Side-chain edits in a minibinder against a DUF4142 domain-containing protein

The target is a DUF4142 domain-containing protein from Flavobacteriales.

Target sequence: MKLMLSLLAAFVMFFQSSDLEALRDSYAVANQSKENAKNFIEIADKKTSSDPVISGYKAAAKVLEAKVSTEGKRKSLVKTGATSLESLIKSNPNNTELRLIRLSVQENVPKIVGYHKNLKEDKEFVLSNYSKQNAALKSYIKKFAAQSKTMTAAEKATLK

Starting minibinder sequence: SDDDENAPDAGTPAGKLRRRLRDLLKYIGFLMAFVEPLEDEEVSPEELAHRRRRLREDITEAIRAFLQ

Predicted structure:
């Protein structure tokens, strides 16, 4: 009984880690090209989960979809994605990965979109909470930091 | 459009430049979509002026990146 329950728990934790790893890896390069953006959007679209972090990546994908869409409701896509991300953070205010997602989204939308008021706040939250995160998330935060427009060189150097 | 990827010169420097210009124009079109009010949105003249200033800044930045 106890051994089977432990093996089931390990199996479930393995699959959850795989979903987050795929989302992190594809999102890390999503703003570098149209092809990378489409790949991330496809990966995020296929995930169905109650995990607020997975929902956060799906919200980021909706914002990114507005940039690569040829026509349609670009403002509506951005509004939907930003609203979802704000709701997720309101419900999970101490989740460092959600703050990192919002930081990344706000770093990568143009000024006309008007979604930039949390850059400093989210940067400071991520930096202050970095040491408390597990190894996988720490590694991902370092990848983000290498390309961050908001973090200074000194701040990037603190991420060991 | 999709025709740029299938053009006979797609792999040449001229073809690559044409695709870069197409992508720049598409990006500018995306930026311009955010200036106009939404259906039920009331926008003051001051807010509209602010949007136009941000648009100019975004277009200038995009052109600078294109010319590098």
């Amino acid at each position: 009984m106890k051994l089977m329950l432990s093996l089931l728990a390990a199996f479930v934790m393995f699959f959850q880690s795989s979903d987050l790893e795929a989302l992190r890896d594809s999102y890390a390069v999503a703003n570098q090209s149209k092809e990378n953006a489409k790949n991330f959007i496809e990966i995020a679209d296929k995930k169905t989960s109650s995990d607020p972090v997975i929902s956060g990546y799906k919200a980021a994908a909706k914002v990114l979809e507005a940039k690569v869409s040829t026509e349609g409701k670009r403002k509506s896509l951005v509004k939907t994605g930003a609203t979802s991300l704000e709701s997720l953070i309101k419900s999970n205010p101490n989740n460092t990965e959600l703050r990192l997602i919002r930081l990344s989204v706000q770093e990568n939308v143009p000024k006309i979109v008007g979604y930039h008021k949390n850059l400093k706040e989210d940067k400071e939250f991520v930096l202050s909470n970095y040491s408390k995160q597990n190894a996988a998330l720490k590694s991902y935060i370092k990848k983000f930091a290498a390309q961050s427009k908001t973090m200074t060189a000194a701040e990037k150097a603190t991420l060991k | 459009s999709d025709d740029d990827e299938n053009a006979p010169d797609a792999g040449t420097p001229a073809g690559k430049l044409r695709r870069r210009l197409r992508d720049l124009l598409k990006y500018i079109g995306f930026l311009m979509a955010f200036v106009e009010p939404l259906e039920d949105e009331e926008v003051s003249p001051e807010e509209l002026a602010h949007r136009r200033r941000r648009l100019r800044e975004d277009i200038t930045e995009a052109i600078r990146a294109f010319l590098q």

All structures and effects on binding described here are computed predictions, and none has been measured.

The first mutant changes K to N at position 26, in the binder's second helix, and predicted affinity rises. The lysine sits near target K34, a like charge, whereas the asparagine hydrogen-bonds to the backbone of target K67 and, through both side chain and backbone, to target R74. Relief of repulsion and the new bonds probably both contribute. This mutant becomes the running best.

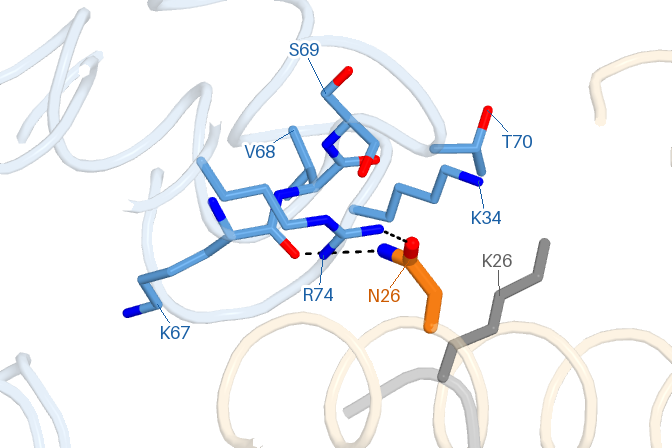
K to N at position 26 beside target K34, K67 and R74, with the old side chain gray, the new one orange and target residues blue. The close-ups each come from a single predicted structure, whose polar contacts are dashed; some don't hold up in repeat predictions, and the text doesn't count them.

Further along that helix, F to W at position 34 gives a predicted loss. The phenylalanine lies against target K75, V78, I112 and V113, and tryptophan touches the same residues, although binder E57 loses contact with target K111. The larger ring may fit less comfortably, but the contacts do little to explain the result.

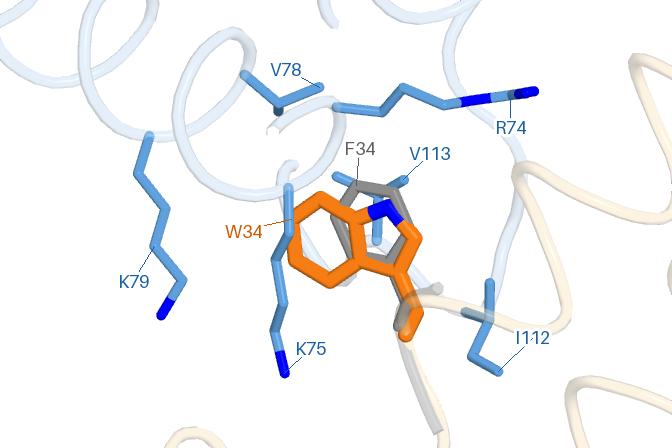
F to W at position 34, with target K75, V78, I112 and V113.

With F to L at position 34, computed binding goes down. Leucine still touches target K75 and I112 and adds a backbone hydrogen bond to K75, but it no longer reaches V78 or V113. The smaller side chain apparently covers too little of this nonpolar patch.

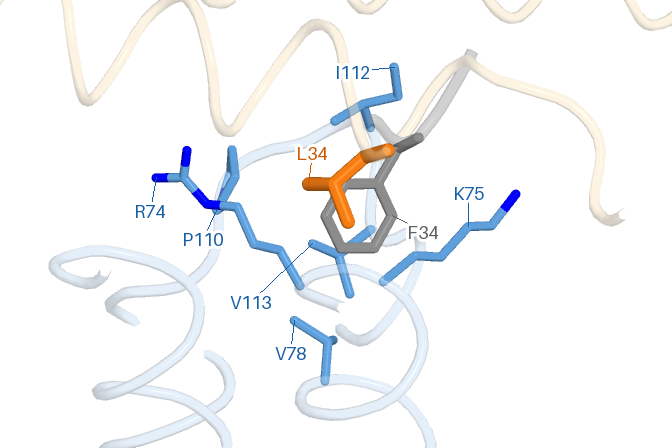
F to L at position 34, with target K75, V78, I112 and V113.

The predicted effect of F to Y at position 34 is strongly negative. The binder can no longer be placed reliably on the target, so there are no new contacts to interpret. One possible cause is the cost of bringing a hydroxyl into the nonpolar surroundings of the original ring.

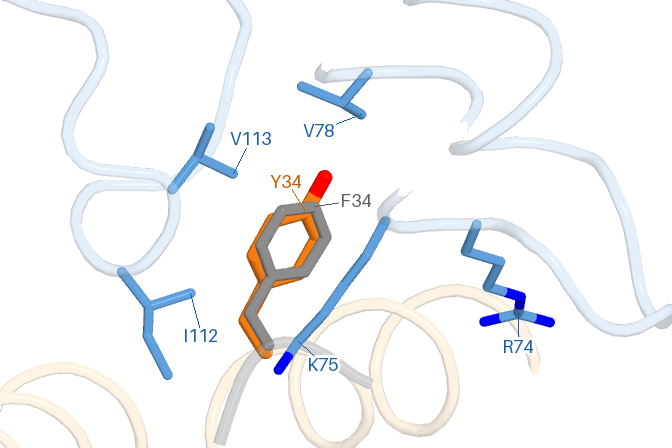
F to Y at position 34, with target K75, V78, I112 and V113.

Changing N to Y at position 26 is expected to reduce affinity. Tyrosine rests against target T70 but gives up the asparagine's hydrogen bonds to target K67 and R74, which suggests that polar bonding is worth more here than bulk. The running best keeps N26.

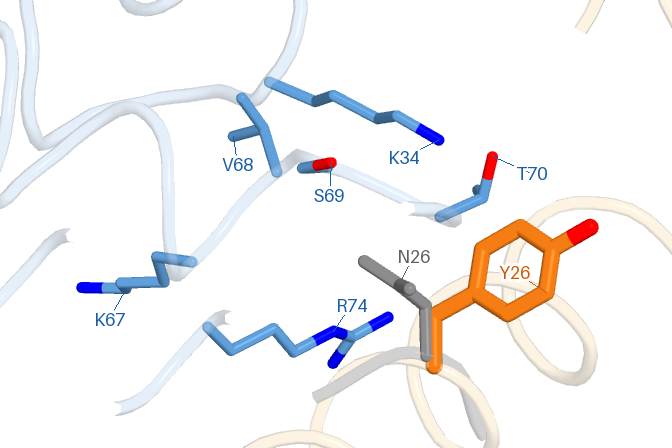
N to Y at position 26, with target K67, T70 and R74.

For A to E at position 33, also in the second helix, computed binding goes up. Alanine only grazes target R74 and K75. Glutamate lies along R74, forms a salt bridge with it and hydrogen-bonds to the backbone of both residues. An acid suits this basic stretch, and the new contacts appear to outweigh the loss of the bond from binder N26 to target K67. E33 joins N26 in the running best.

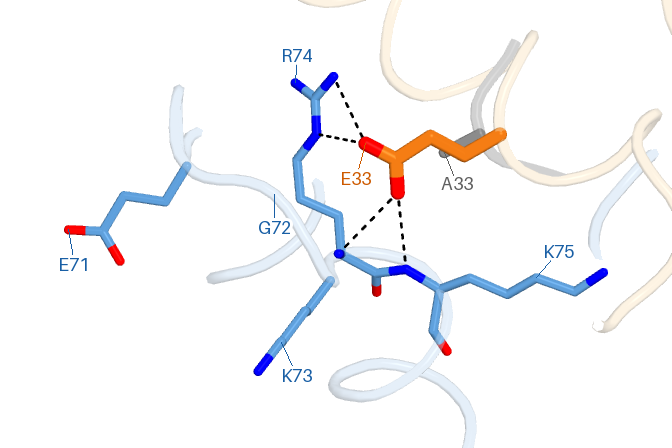
A to E at position 33, with target K73, R74 and K75.

On this new background, F to Y at position 34 produces a predicted loss. Tyrosine now has a defined placement and meets target K75, V78, I112 and V113, just as phenylalanine does. Elsewhere, binder N26 parts from target T70 and binder L55 from target I112. E33 may help hold the complex together, though the hydroxyl still seems to carry a cost.

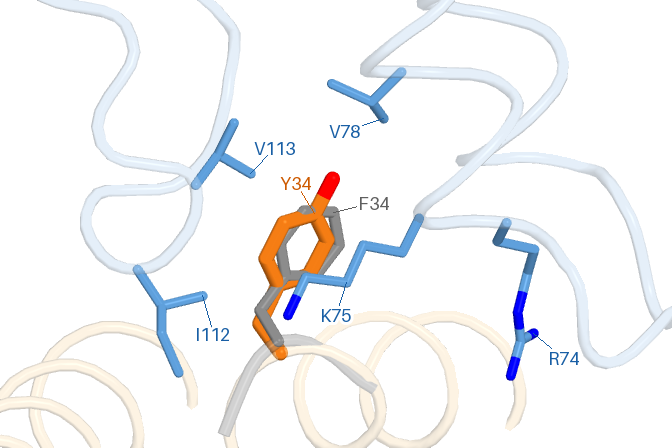
F to Y at position 34 in the binder carrying E33, with target K75, V78, I112 and V113.

The edit F to V at position 34 makes predicted affinity fall sharply. Valine retains target I112 and V113 and gains a backbone hydrogen bond to K75, but the packing against K75 and V78 disappears, as does the bond from binder E33 to the backbone of target K75. A short, branched side chain probably cannot span the patch.

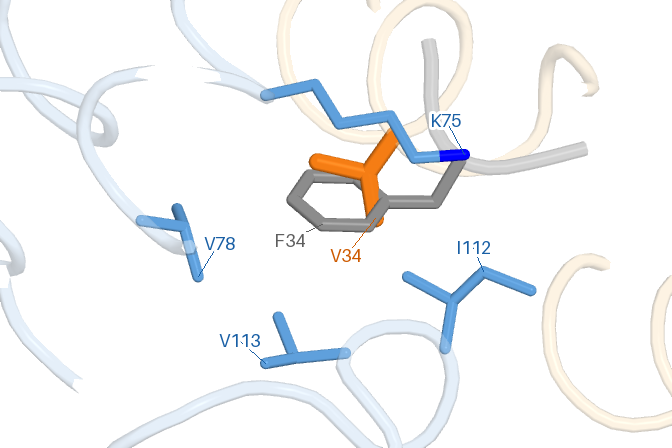
F to V at position 34, with target K75, V78, I112 and V113.

The mutant with F to R at position 34 shows a large predicted loss. No trustworthy arrangement of the complex emerges. Arginine would put a positive charge on a nonpolar surface flanked by target R74 and K75, a plausible source of the penalty.

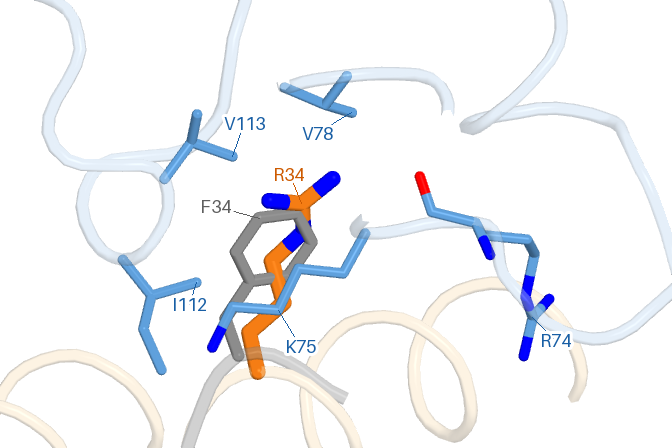
F to R at position 34, overlaid on the earlier design's pose, with target R74, K75, V78 and I112.

In the binder's third helix, D to Q at position 58 is expected to reduce affinity greatly. The aspartate nestles against target P110 and K111 and hydrogen-bonds to the backbone of K111 and I112, while with glutamine the binder's placement is uncertain. A short carboxylate is well suited to accepting bonds from backbone amides, and the edit may disturb this through length, loss of charge or both.

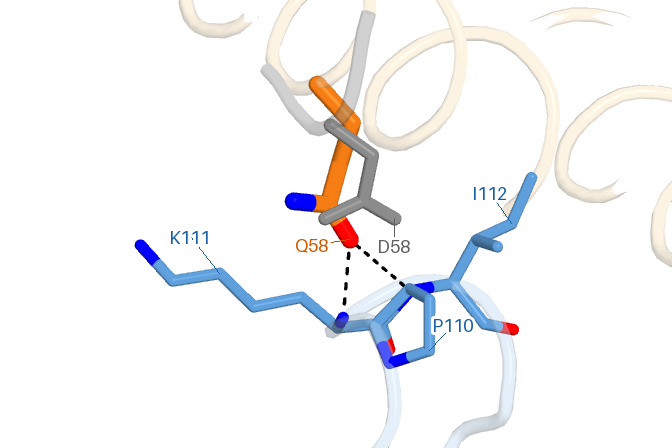
D to Q at position 58, with target P110, K111 and I112.

Back in the second helix, F to V at position 30 has a negative predicted effect. The ring reaches target A66, K67, R74, V78 and P110, linking segments that lie far apart in sequence. Valine keeps only R74, and new contacts from binder L31 and R51 to target I112 apparently do not compensate.

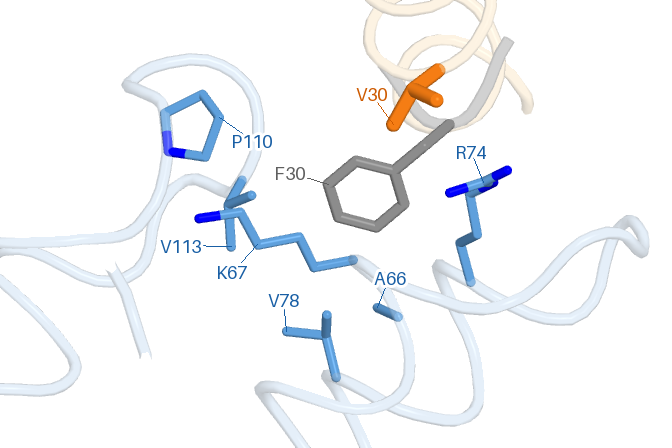
F to V at position 30, with target A66, K67, R74, V78 and P110.

Changing R to L at position 54, in the third helix, brings a predicted gain. Both side chains lie against target K111 and I112, but with leucine present, binder E57 forms a salt bridge with target K111. Removing the arginine's charge may free E57 to pair with the lysine while preserving the nonpolar contact. L54 is carried forward with N26 and E33.

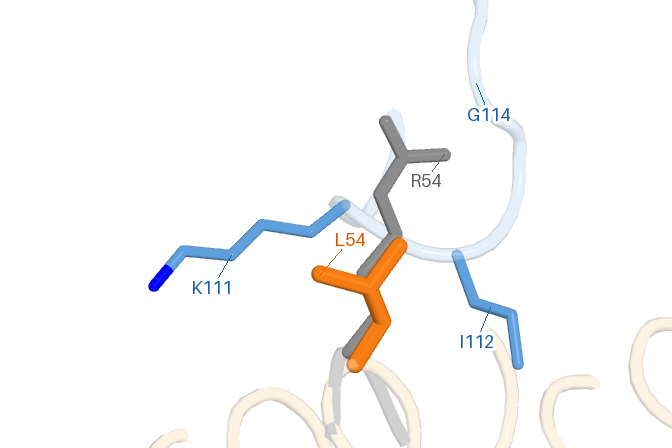
R to L at position 54, with target K111 and I112.

With L to V at position 31, in the second helix, predicted affinity falls. Leucine touches target P110, and valine touches both P110 and I112, so the local contacts do not account for the decline. The cause may be a shift of the helix, since binder D23 loses its salt bridge with target K34 and binder N26 loses its contacts with target S69 and T70.

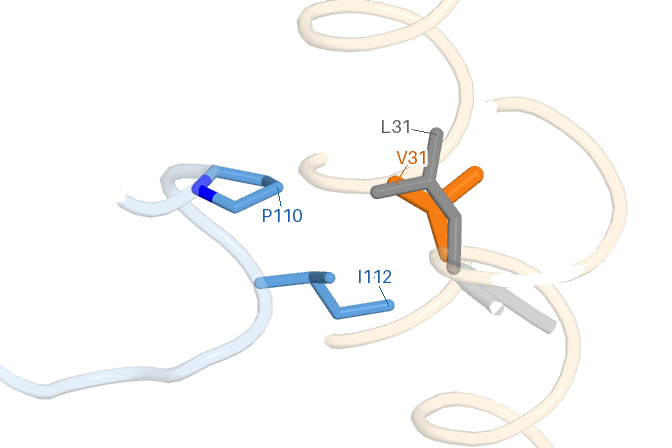
L to V at position 31, with target P110 and I112.

The predicted effect of R to V at position 51, in the third helix, is negative. The arginine lies near the like charge of target K75, and valine replaces this with a contact to target I112, which looks favorable in isolation. However, binder loop residues E36 and L38 both lose their hold on target K75, and binder L55 leaves target I112. These losses may outweigh the relief of repulsion.

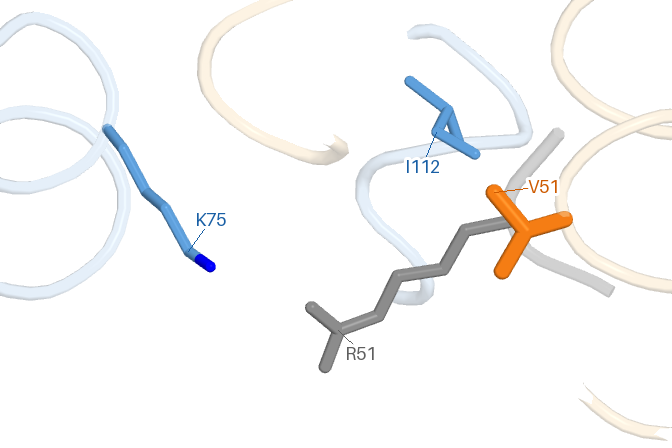
R to V at position 51, with target K75 and I112.

For E to W at position 33, computed binding goes down steeply. The modelled complex is too uncertain for its contacts to be read. Tryptophan cannot reproduce the glutamate's salt bridge to target R74 or accept hydrogen bonds from the neighboring backbone, and its bulk may also crowd the site.

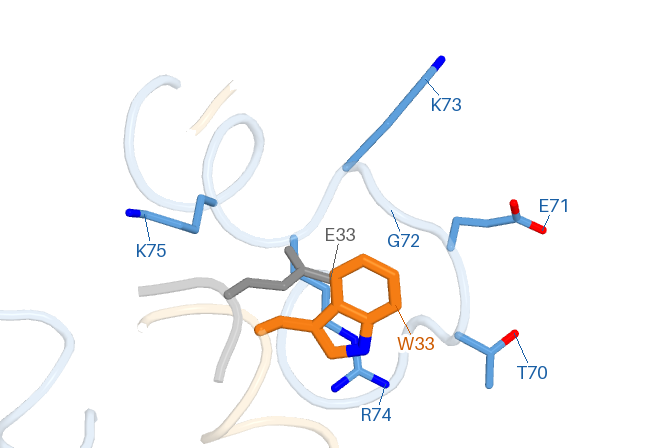
E to W at position 33, with target G72, K73, R74 and K75.

The edit L to M at position 31 leaves predicted affinity essentially unchanged. Methionine keeps the leucine's contact with target P110 and adds I112, while binder L55 loses I112 and binder D23 loses its salt bridge with target K34. Gains and losses seem to balance, and the running best retains L31.

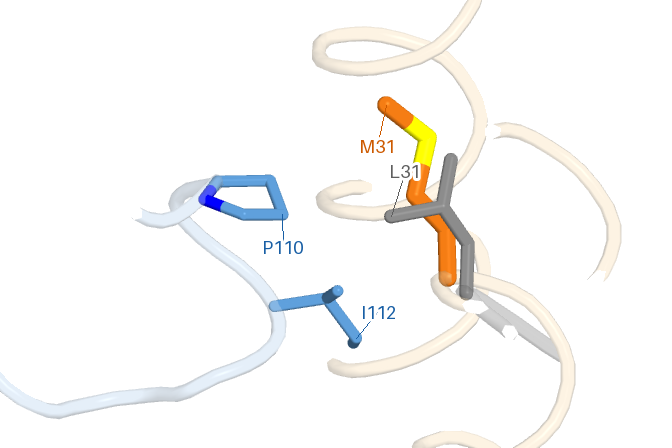
L to M at position 31, with target P110 and I112.

The best design overall combines K to N at position 26, A to E at position 33 and R to L at position 54. Its interface is modelled with confidence, and its predicted gain over the starting design is large.

Final minibinder sequence: SDDDENAPDAGTPAGKLRRRLRDLLNYIGFLMEFVEPLEDEEVSPEELAHRRRLLREDITEAIRAFLQ

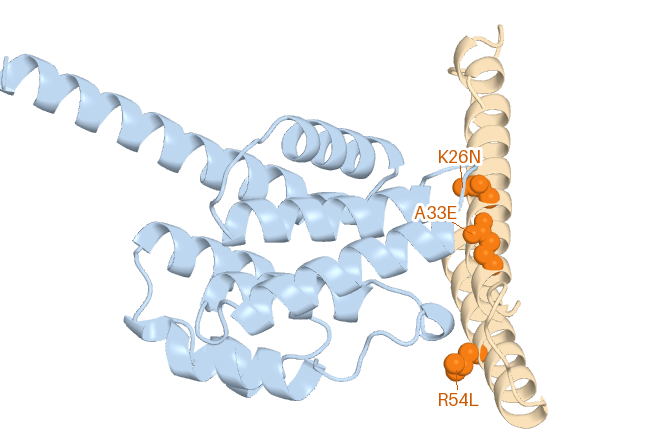
The whole final complex, with the target pale blue, the binder pale orange and the side chains of binder N26, E33 and L54 as orange spheres.

The predictions favor a binder that covers the nonpolar patch of this lysine-rich site with phenylalanines and surrounds them with acidic and polar groups. Binder F30 and F34 form the center, over target V78, P110, I112 and V113. Position 34 prefers phenylalanine to every larger, smaller or more polar residue tried, and position 30 prefers it to valine. Around them, the favored binder residues are asparagine at 26 and glutamate at 33 to engage target R74, aspartate at 58 to bond to the backbone of target K111 and I112, and leucine at 54, alongside the salt bridge from binder E57. Position 31 accepts leucine or methionine.

The same predictions argue against positive charge at binder positions 26, 34 and 54, bulky aromatics at 26 and 33, valine at 30, 31 and 34, and glutamine at 58. Charge alone is an incomplete guide, however: binder R51 is favored over valine despite lying near target K75, so each edit has to be judged together with the neighboring contacts it disturbs.